# A two-helix minibinder on the alkaline-shock protein of Desulfuribacillus

The binder covers a largely helical surface of an alkaline-shock protein from Desulfuribacillus. Nonpolar side chains form the middle of this surface, with charged residues and loops around its edges. The binder has 80 residues and lays two helices across it.

Target sequence: MTTQIIKEIQSISGVKGRLTFNPEVIKHIAAIVARDVIGIYSISGGIFDGIAERLSNKQQYKGIKVVVEESEVVFDINIIVEYAHSIPDIYKELKSDLKQTIYYMTGLEVVEVNLMVDGLKIVEELNEEIAKD

Starting binder: SREALEELLEEVQEADDELFALMARITEMYINRLKELKKNGASDEALKENNEEFGEADKVYSEISEIFEDAIEALKEALS

Computed backbone of the complex, before any changes:
């Protein structure tokens, strides 16, 4: 590599720019964040719990829509919630977790999260003594 | 031949699905690393390194994904 090429790279270091991320990757981040929020059962129509199973490439995140403009992010997320969990608390936690994770992973600012609750799931009680044999 | 193009389209689609799944796993790895760094009180420099490494992975994924998308589109046009 010539000295001139190295100097050109170094001179570029002072230029402001923004990272561009693939919208599919931004959806990956959102799906993982939502999975870890207590009270969210799944993303509607997604593969929230099926790590070993794949549907079509794009259909895995049907319940997540993302718009990115000028380093700002808007999410529309459809979820199924677990019974007996506070939806307002779920929404507050999801917004906070998305904003932090997206910012630290991508440098983008989440400015809007629209949550749609498409259904409820009654979670089966644990019968550990019986279910194993 | 048409049969050869159909087989190639299927192979490229399978590879694209594998690439997507791999990137999903990589994304989860970096999110988990971010959580551990924050839990351990890591410096801003360590957090920035995690972000930069993920940004490079995203860039590589996006470049390869675009190639597959273009190839899939071209094969579908040839078969239409």
């Amino acid at each position: 590599m010539t000295t001139q090429i190295i100097k050109e790279i170094q001179s570029i270091s002072g230029v402001k720019g923004r990272l561009t991320f693939n919208p599919e990757v931004i959806k990956h981040i959102a799906a993982i964040v939502a999975r870890d929020v207590i009270g969210i059962y799944s993303i509607s129509g997604g593969i929230f719990d099926g790590i070993a199973e794949r549907l079509s490439n794009k259909q895995q995140y049907k319940g997540i829509k993302v718009v990115v403009e000028e380093s700002e992010v808007v999410f529309d997320i459809n979820i199924i919630v677990e019974y007996a969990h506070s939806i307002p608390d779920i929404y507050k936690e999801l917004k906070s977790d998305l904003k932090q994770t997206i910012y630290y992973m991508t440098g983008l600012e989440v400015v809007e999260v629209n949550l749609m609750v498409d259904g409820l799931k009654i979670v089966e009680e644990l019968n550990e003594e019986i279910a194993k044999d | 031949s048409r049969e050869a193009l159909e087989e190639l389209l299927e192979e490229v689609q399978e590879a694209d699905d594998e690439l997507f799944a791999l990137m999903a796993r990589i994304t989860e790895m970096y999110i988990n690393r971010l959580k551990e760094l924050k839990k351990n009180g890591a410096s801003d420099e360590a957090l920035k390194e995690n972000n930069e490494e993920f940004g490079e992975a995203d860039k590589v994924y996006s470049e390869i994904s675009e190639i597959f998308e273009d190839a899939i589109e071209a094969l579908k046009e040839a078969l239409s």

All structures and binding outcomes described here are computed, not measured. Each mutant is made from the best design so far, the incumbent, and compared with it.

## The first helix and the target's central surface

The first mutant is Met23→Ile/Glu28→Asp/Tyr30→Phe, all in the binder's first helix. Met23 rests on the target's Val25 and Tyr30 on its Met105, while Glu28 lies against its Ile32 and forms a salt bridge with its Arg35. Predicted affinity is far lower, and the binder has no reliable placement. A shorter acid may fail to reach the arginine, but any of the mutations could be responsible.

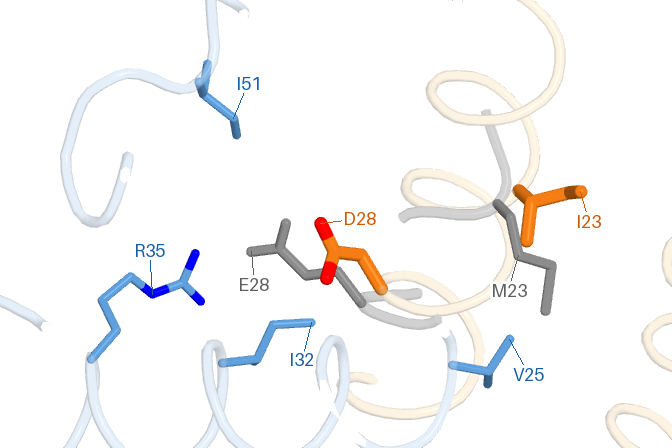
Met23→Ile and Glu28→Asp, overlaid on the earlier pose near target Val25, Ile32 and Arg35, with old side chains gray, new ones orange and target residues blue. Each close-up shows one of several predicted models, with close polar atoms joined by dashes; some don't hold up in repeat predictions, and the text doesn't count them.

Ala24→Asp/Glu69→Asp changes an alanine that touches the target's His28 and a second-helix glutamate near the like charge of its Glu24. The pair is predicted to impair binding. Asp24 pairs with the target's Arg35, but Glu28 loses its own bridge to that residue, and Asp69 has no steady partner. The binder's Tyr30 contact and Lys38 hydrogen bond also go, although Asn51 gains packing on target Met105. The new salt bridge may merely displace the old one.

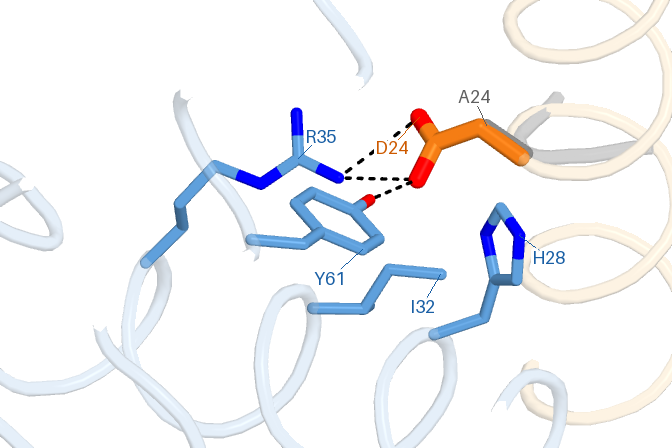
Ala24→Asp with target His28, Ile32, Arg35 and Tyr61.

Leu34→Ser alters a side chain nestled among the target's Thr101, Tyr104 and Met105. Predicted affinity falls steeply, and no dependable complex emerges. Serine is small and polar, and probably leaves this mostly nonpolar hollow unfilled.

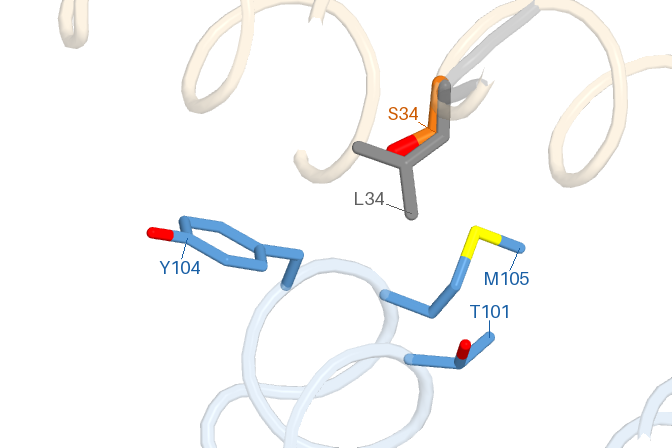
Leu34→Ser, overlaid on the earlier pose, with target Thr101, Tyr104 and Met105.

Met23→Val changes only the residue resting on the target's Val25. It is predicted to impair binding severely, leaving the pose uncertain. Valine, like the isoleucine tried earlier, branches close to the backbone, so the position may need methionine's reach and flexibility.

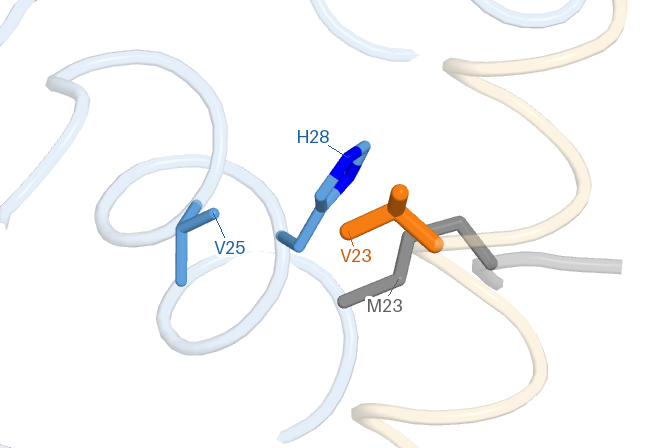
Met23→Val beside target Val25 and His28.

Asp16→Glu/Glu28→Leu combines a position that has no steady target contact with the partner of the target's Ile32 and Arg35. Predicted affinity is much lower, and the model cannot place the binder with confidence. Leucine cannot form a salt bridge, which makes it the likelier cause, though the mutations are not separated.

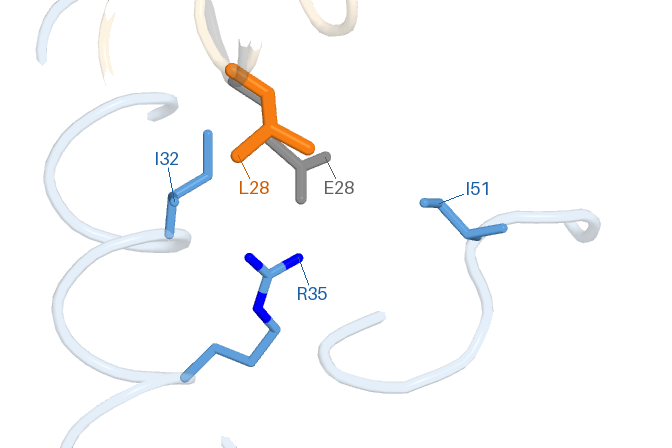
Glu28→Leu, overlaid on the earlier pose, near target Ile32, Arg35 and Ile51.

Ile31→Leu moves a methyl group in a residue surrounded by the target's Ile29, Ile32, Thr101 and Met105. The predicted loss of affinity is large, with no trustworthy pose remaining. Because the two side chains match in size and greasiness, this site appears to select for shape.

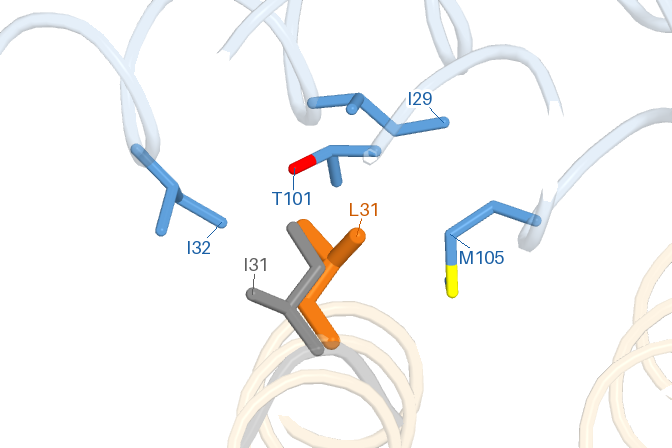
Ile31→Leu, overlaid on the earlier pose, among target Ile29, Ile32, Thr101 and Met105.

## The second helix and the neighborhood of target Tyr104

Lys38→Gln/Phe54→Tyr/Glu69→Lys spans both helices. Lys38 hydrogen-bonds to the target's Gln100 and leans on its Tyr104, Phe54 sits among its Phe21, Val25, Ile29 and Met105, and Glu69 is near its Glu24. Predicted affinity drops sharply, and the binding mode is unresolved. Burying a tyrosine hydroxyl among nonpolar groups could be costly, but the other mutations may contribute.

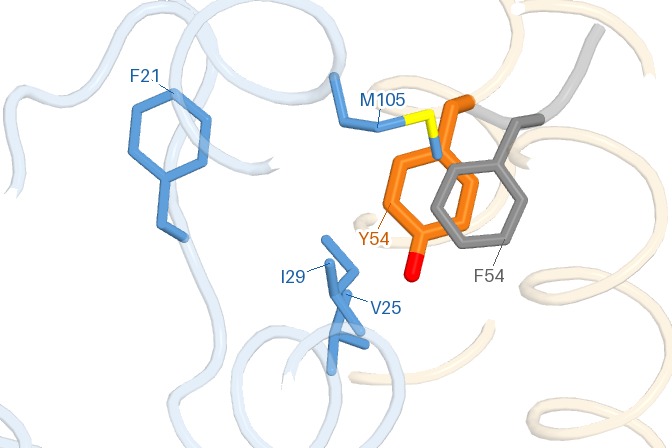
Phe54→Tyr among target Phe21, Val25, Ile29 and Met105.

Asn51→Gln lengthens an amide that hydrogen-bonds to the target's backbone at Tyr104 and Met105. Predicted affinity is far higher, and this mutant becomes the incumbent. Gln51 bonds to the backbone of target Tyr103 and Tyr104 and lies against Met105 and Thr106. The extra methylene probably lets it settle more fully over the end of this target helix.

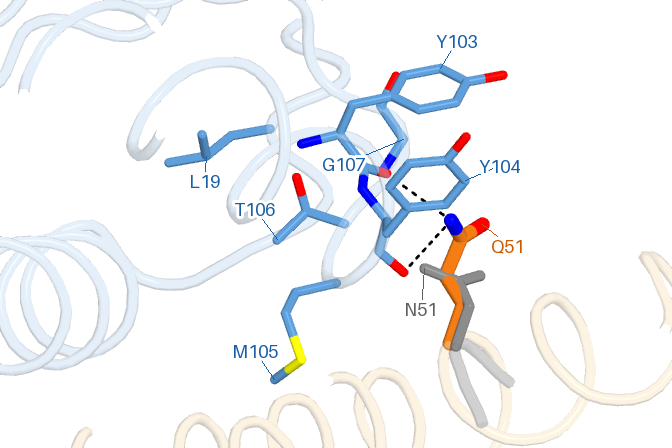
Asn51→Gln beside target Tyr103, Tyr104, Met105, Thr106 and Gly107.

Glu28→Phe/Phe54→Pro/Tyr61→Leu replaces the partner of the target's Arg35, the ring in its Phe21 pocket, and a tyrosine that touches its Val25 and hydrogen-bonds to its Glu24. The combination is predicted to impair binding greatly and yields no credible pose. It removes polar partners and aromatic packing together, and proline may also distort the second helix.

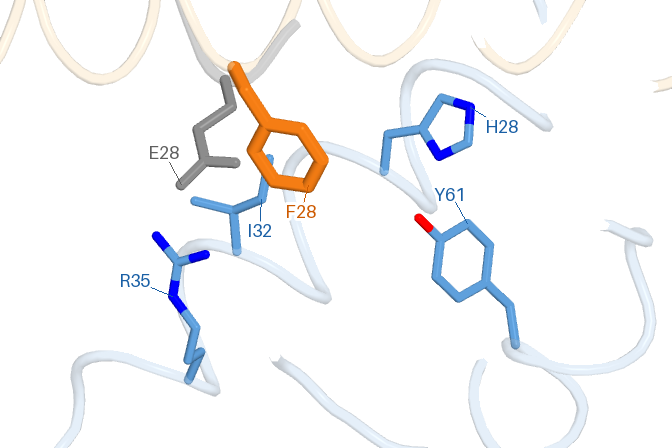
Glu28→Phe, overlaid on the earlier pose, near target His28, Ile32, Arg35 and Tyr61.

Gln51→Met/Glu69→His exchanges the amide bonded to the target's Tyr103 and Tyr104 backbone, along with the acid near its Glu24. Predicted affinity is essentially unchanged, so Gln51 stays. Met51 lies along target residues Tyr104 to Gly107 without those hydrogen bonds, His69 has no regular partner, and the binder's Phe20 loses touch with target Asn57 and Lys58. Methionine and glutamine are similar in length, suggesting that reach and packing matter at position 51.

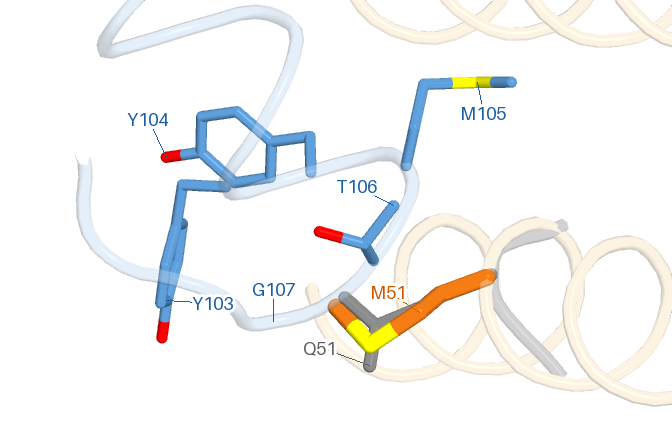
Gln51→Met beside target residues Tyr103 to Gly107.

Glu28→Tyr/Leu34→Met returns to the first helix, changing the acid paired with the target's Arg35 and the leucine against its Thr101, Tyr104 and Met105. Predicted affinity is far lower, with no convincing placement. Every replacement of Glu28 has fared this way, which suggests that its length and charge both matter, but each has come with other mutations.

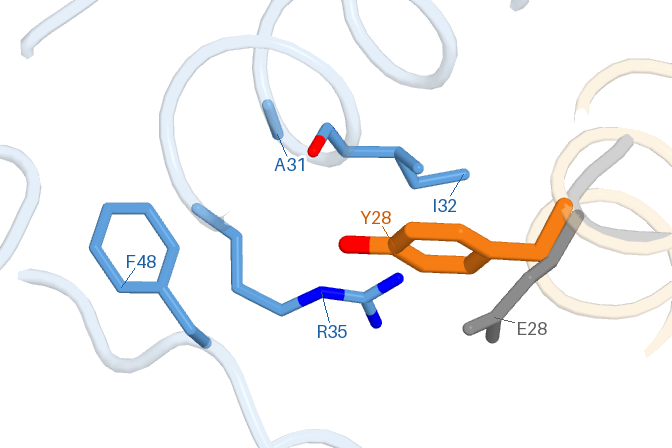
Glu28→Tyr, overlaid on the earlier pose, near target Ala31, Ile32, Arg35 and Phe48.

## The loops and rim of the site

Asp17→Asn neutralizes a first-helix residue that touches the target's Ser56. Predicted affinity holds level, and the incumbent stands. Asn17 keeps the same contact, which apparently does not depend on charge.

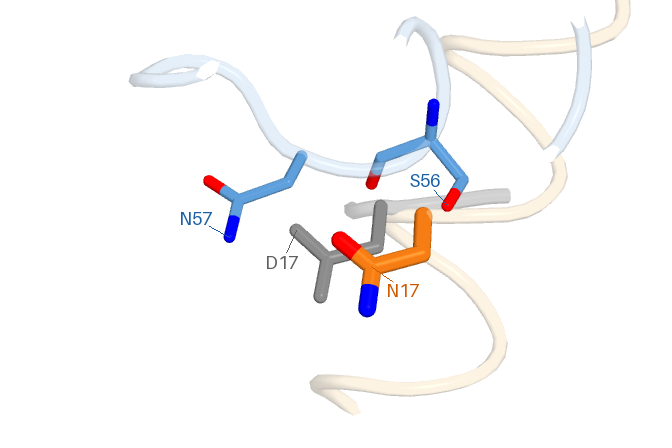
Asp17→Asn near target Ser56 and Asn57.

Asp17→Asn/Asp58→Asn repeats that mutation and also neutralizes an acid that lies on the target's Phe21 and hydrogen-bonds to its Asn22 backbone. The pair is predicted to improve binding and becomes the incumbent. Asn58 keeps both contacts and adds a bond to the backbone of target Thr20. Asn17 shifts to target Asn57, and the binder's Leu47 loses contact with target Tyr104. Since Asn17 alone makes little difference, Asn58 probably supplies the gain: its amide can donate a hydrogen bond to a backbone carbonyl, which a carboxylate cannot.

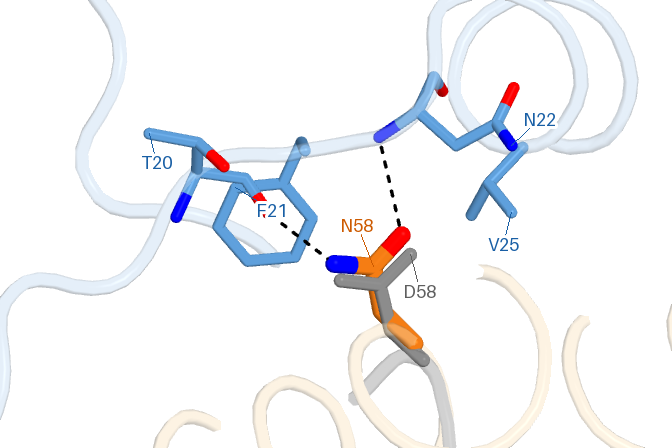
Asp58→Asn with target Thr20, Phe21, Asn22 and Val25.

Asn17→Asp/Glu66→Lys restores the acid at a position now touching the target's Asn57 and reverses a charge that has no steady target partner. Predicted affinity stays about the same, and neither mutation is kept. Asp17 only grazes target Ser56 and Asn57, Lys66 finds no partner, and the binder's Phe20 loses contact with target Gln60. This again points to Asn58 as the source of the earlier gain.

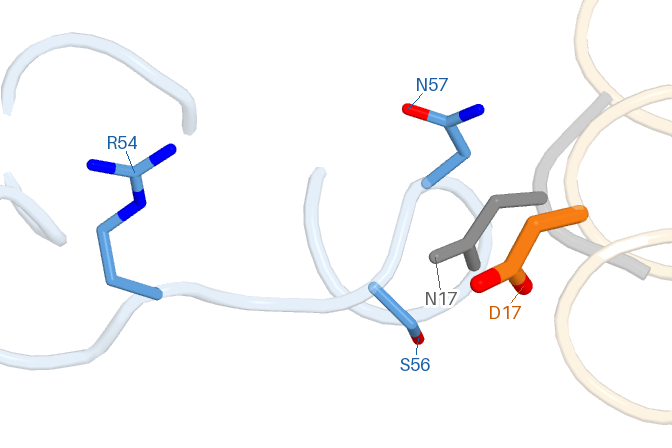
Asn17→Asp near target Arg54, Ser56 and Asn57.

Asn17→His/Lys59→Pro/Tyr61→Trp alters the neighbor of the target's Asn57, a lysine that brushes its Leu19, and the tyrosine engaging its Glu24 and Val25. Predicted affinity is much lower. His17 skims the target loop around Ser56, Pro59 has no steady contact, and Trp61 gives up tyrosine's partners for a faint touch on target His28. The binder's Leu47 regains target Tyr104. Losing the tyrosine contacts or bending the helix with proline could each explain the decline.

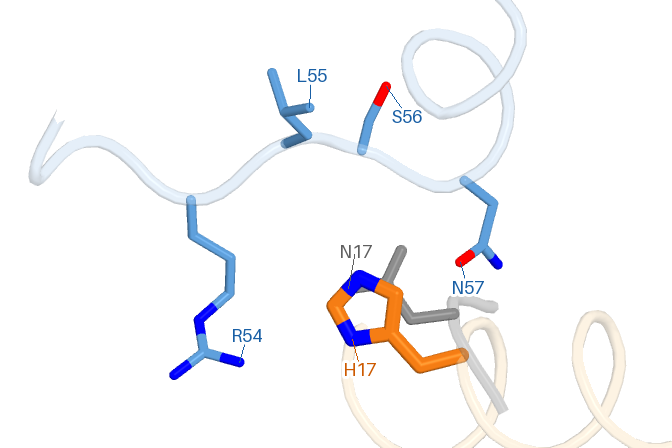
Asn17→His beside target Arg54, Leu55, Ser56 and Asn57.

Lys59→Glu reverses the charge of the residue brushing the target's Leu19. There is no appreciable change in predicted affinity, and lysine is retained. Glu59 makes no lasting contact, so this peripheral position seems indifferent to the sign of its charge.

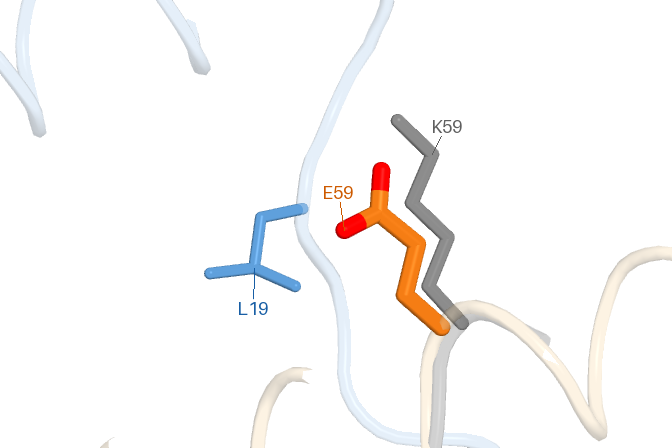
Lys59→Glu near target Leu19.

Met23→Gln/Lys35→Tyr changes the methionine, now touching the target's Val25 and His28, and a lysine salt-bridged to its Asp36. Predicted affinity is lower. Gln23 keeps only the Val25 contact, and Tyr35 makes just glancing contact near Asp36. Elsewhere, the binder's Thr27 leaves target Ile32 and Asn58 loses its bond to target Asn22, despite some new packing by Leu47 and Asn58. The lost salt bridge and the more polar residue at position 23 are both plausible causes.

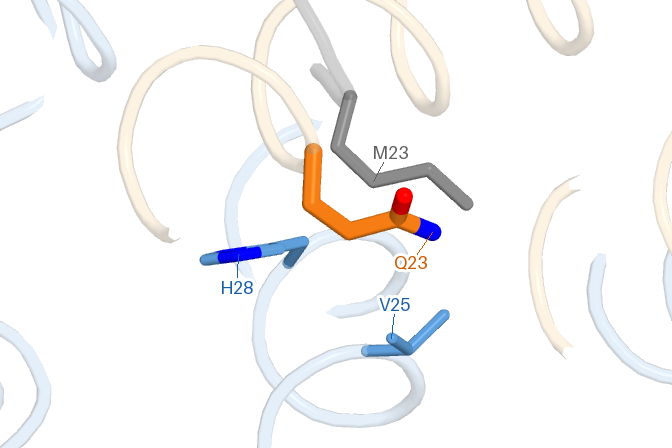
Met23→Gln beside target Val25 and His28.

Gln13→Ile/Ala21→Trp/Lys38→Leu changes two first-helix positions without steady target contacts, plus the lysine that bonds to the target's Gln100 and leans on its Tyr104. The set is predicted to improve binding and takes over as the incumbent. Trp21 reaches target Ile47, Leu38 lies against Gln100 and Tyr104, and Ile13 lightly brushes the loop near Asn57. The binder's Asn17 gains a hydrogen bond to the target's Gln59 backbone and the Phe20 backbone gains one to its His28, while Tyr61 loses its bond to target Glu24. Broader nonpolar coverage is a likely reason, but no single mutation can be credited.

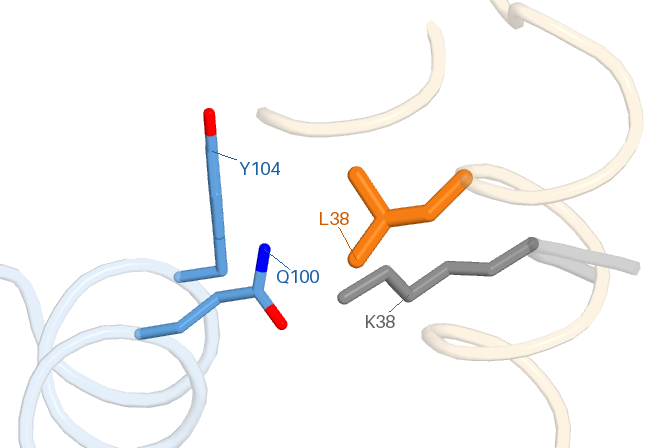
Lys38→Leu against target Gln100 and Tyr104.

## The interface as a whole

This last incumbent is the best design overall, carrying Gln13→Ile/Asp17→Asn/Ala21→Trp/Lys38→Leu/Asn51→Gln/Asp58→Asn. Its predicted affinity is far higher than that of the starting binder, and its interface is modelled with confidence.

Final binder: SREALEELLEEVIEADNELFWLMARITEMYINRLKELLKNGASDEALKENQEEFGEANKVYSEISEIFEDAIEALKEALS

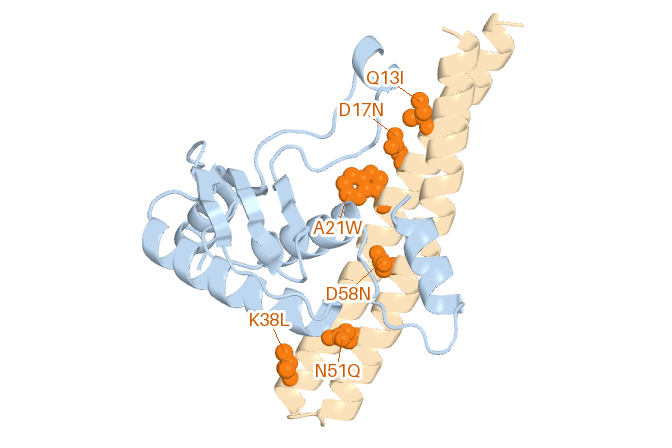
The final complex, with the target pale blue, the binder pale orange and side chains that differ from the start as orange spheres.

The predictions favor a closely fitted nonpolar center. On the binder, that means flexible Met23 over target Val25, the particular shape of Ile31 between target Ile29 and Met105, and the bulk of Leu34 beside target Tyr104. Phe54 fills the neighboring pocket and Glu28 and Lys35 pair with target Arg35 and Asp36. All three seem worth keeping, although they are changed only in combinations.

Around this center, the predictions favor side chains that meet the target's backbone: a long one at binder position 51, glutamine or perhaps methionine, and a neutral amide at 58. Trp21 and Leu38, introduced together with Ile13, extend the nonpolar coverage, while charge at 17 and 59 matters little. The changes to avoid are valine or isoleucine at 23, reshaping Ile31, shrinking Leu34 to a polar residue and, on less direct evidence, breaking the two central salt bridges or placing proline in the second helix.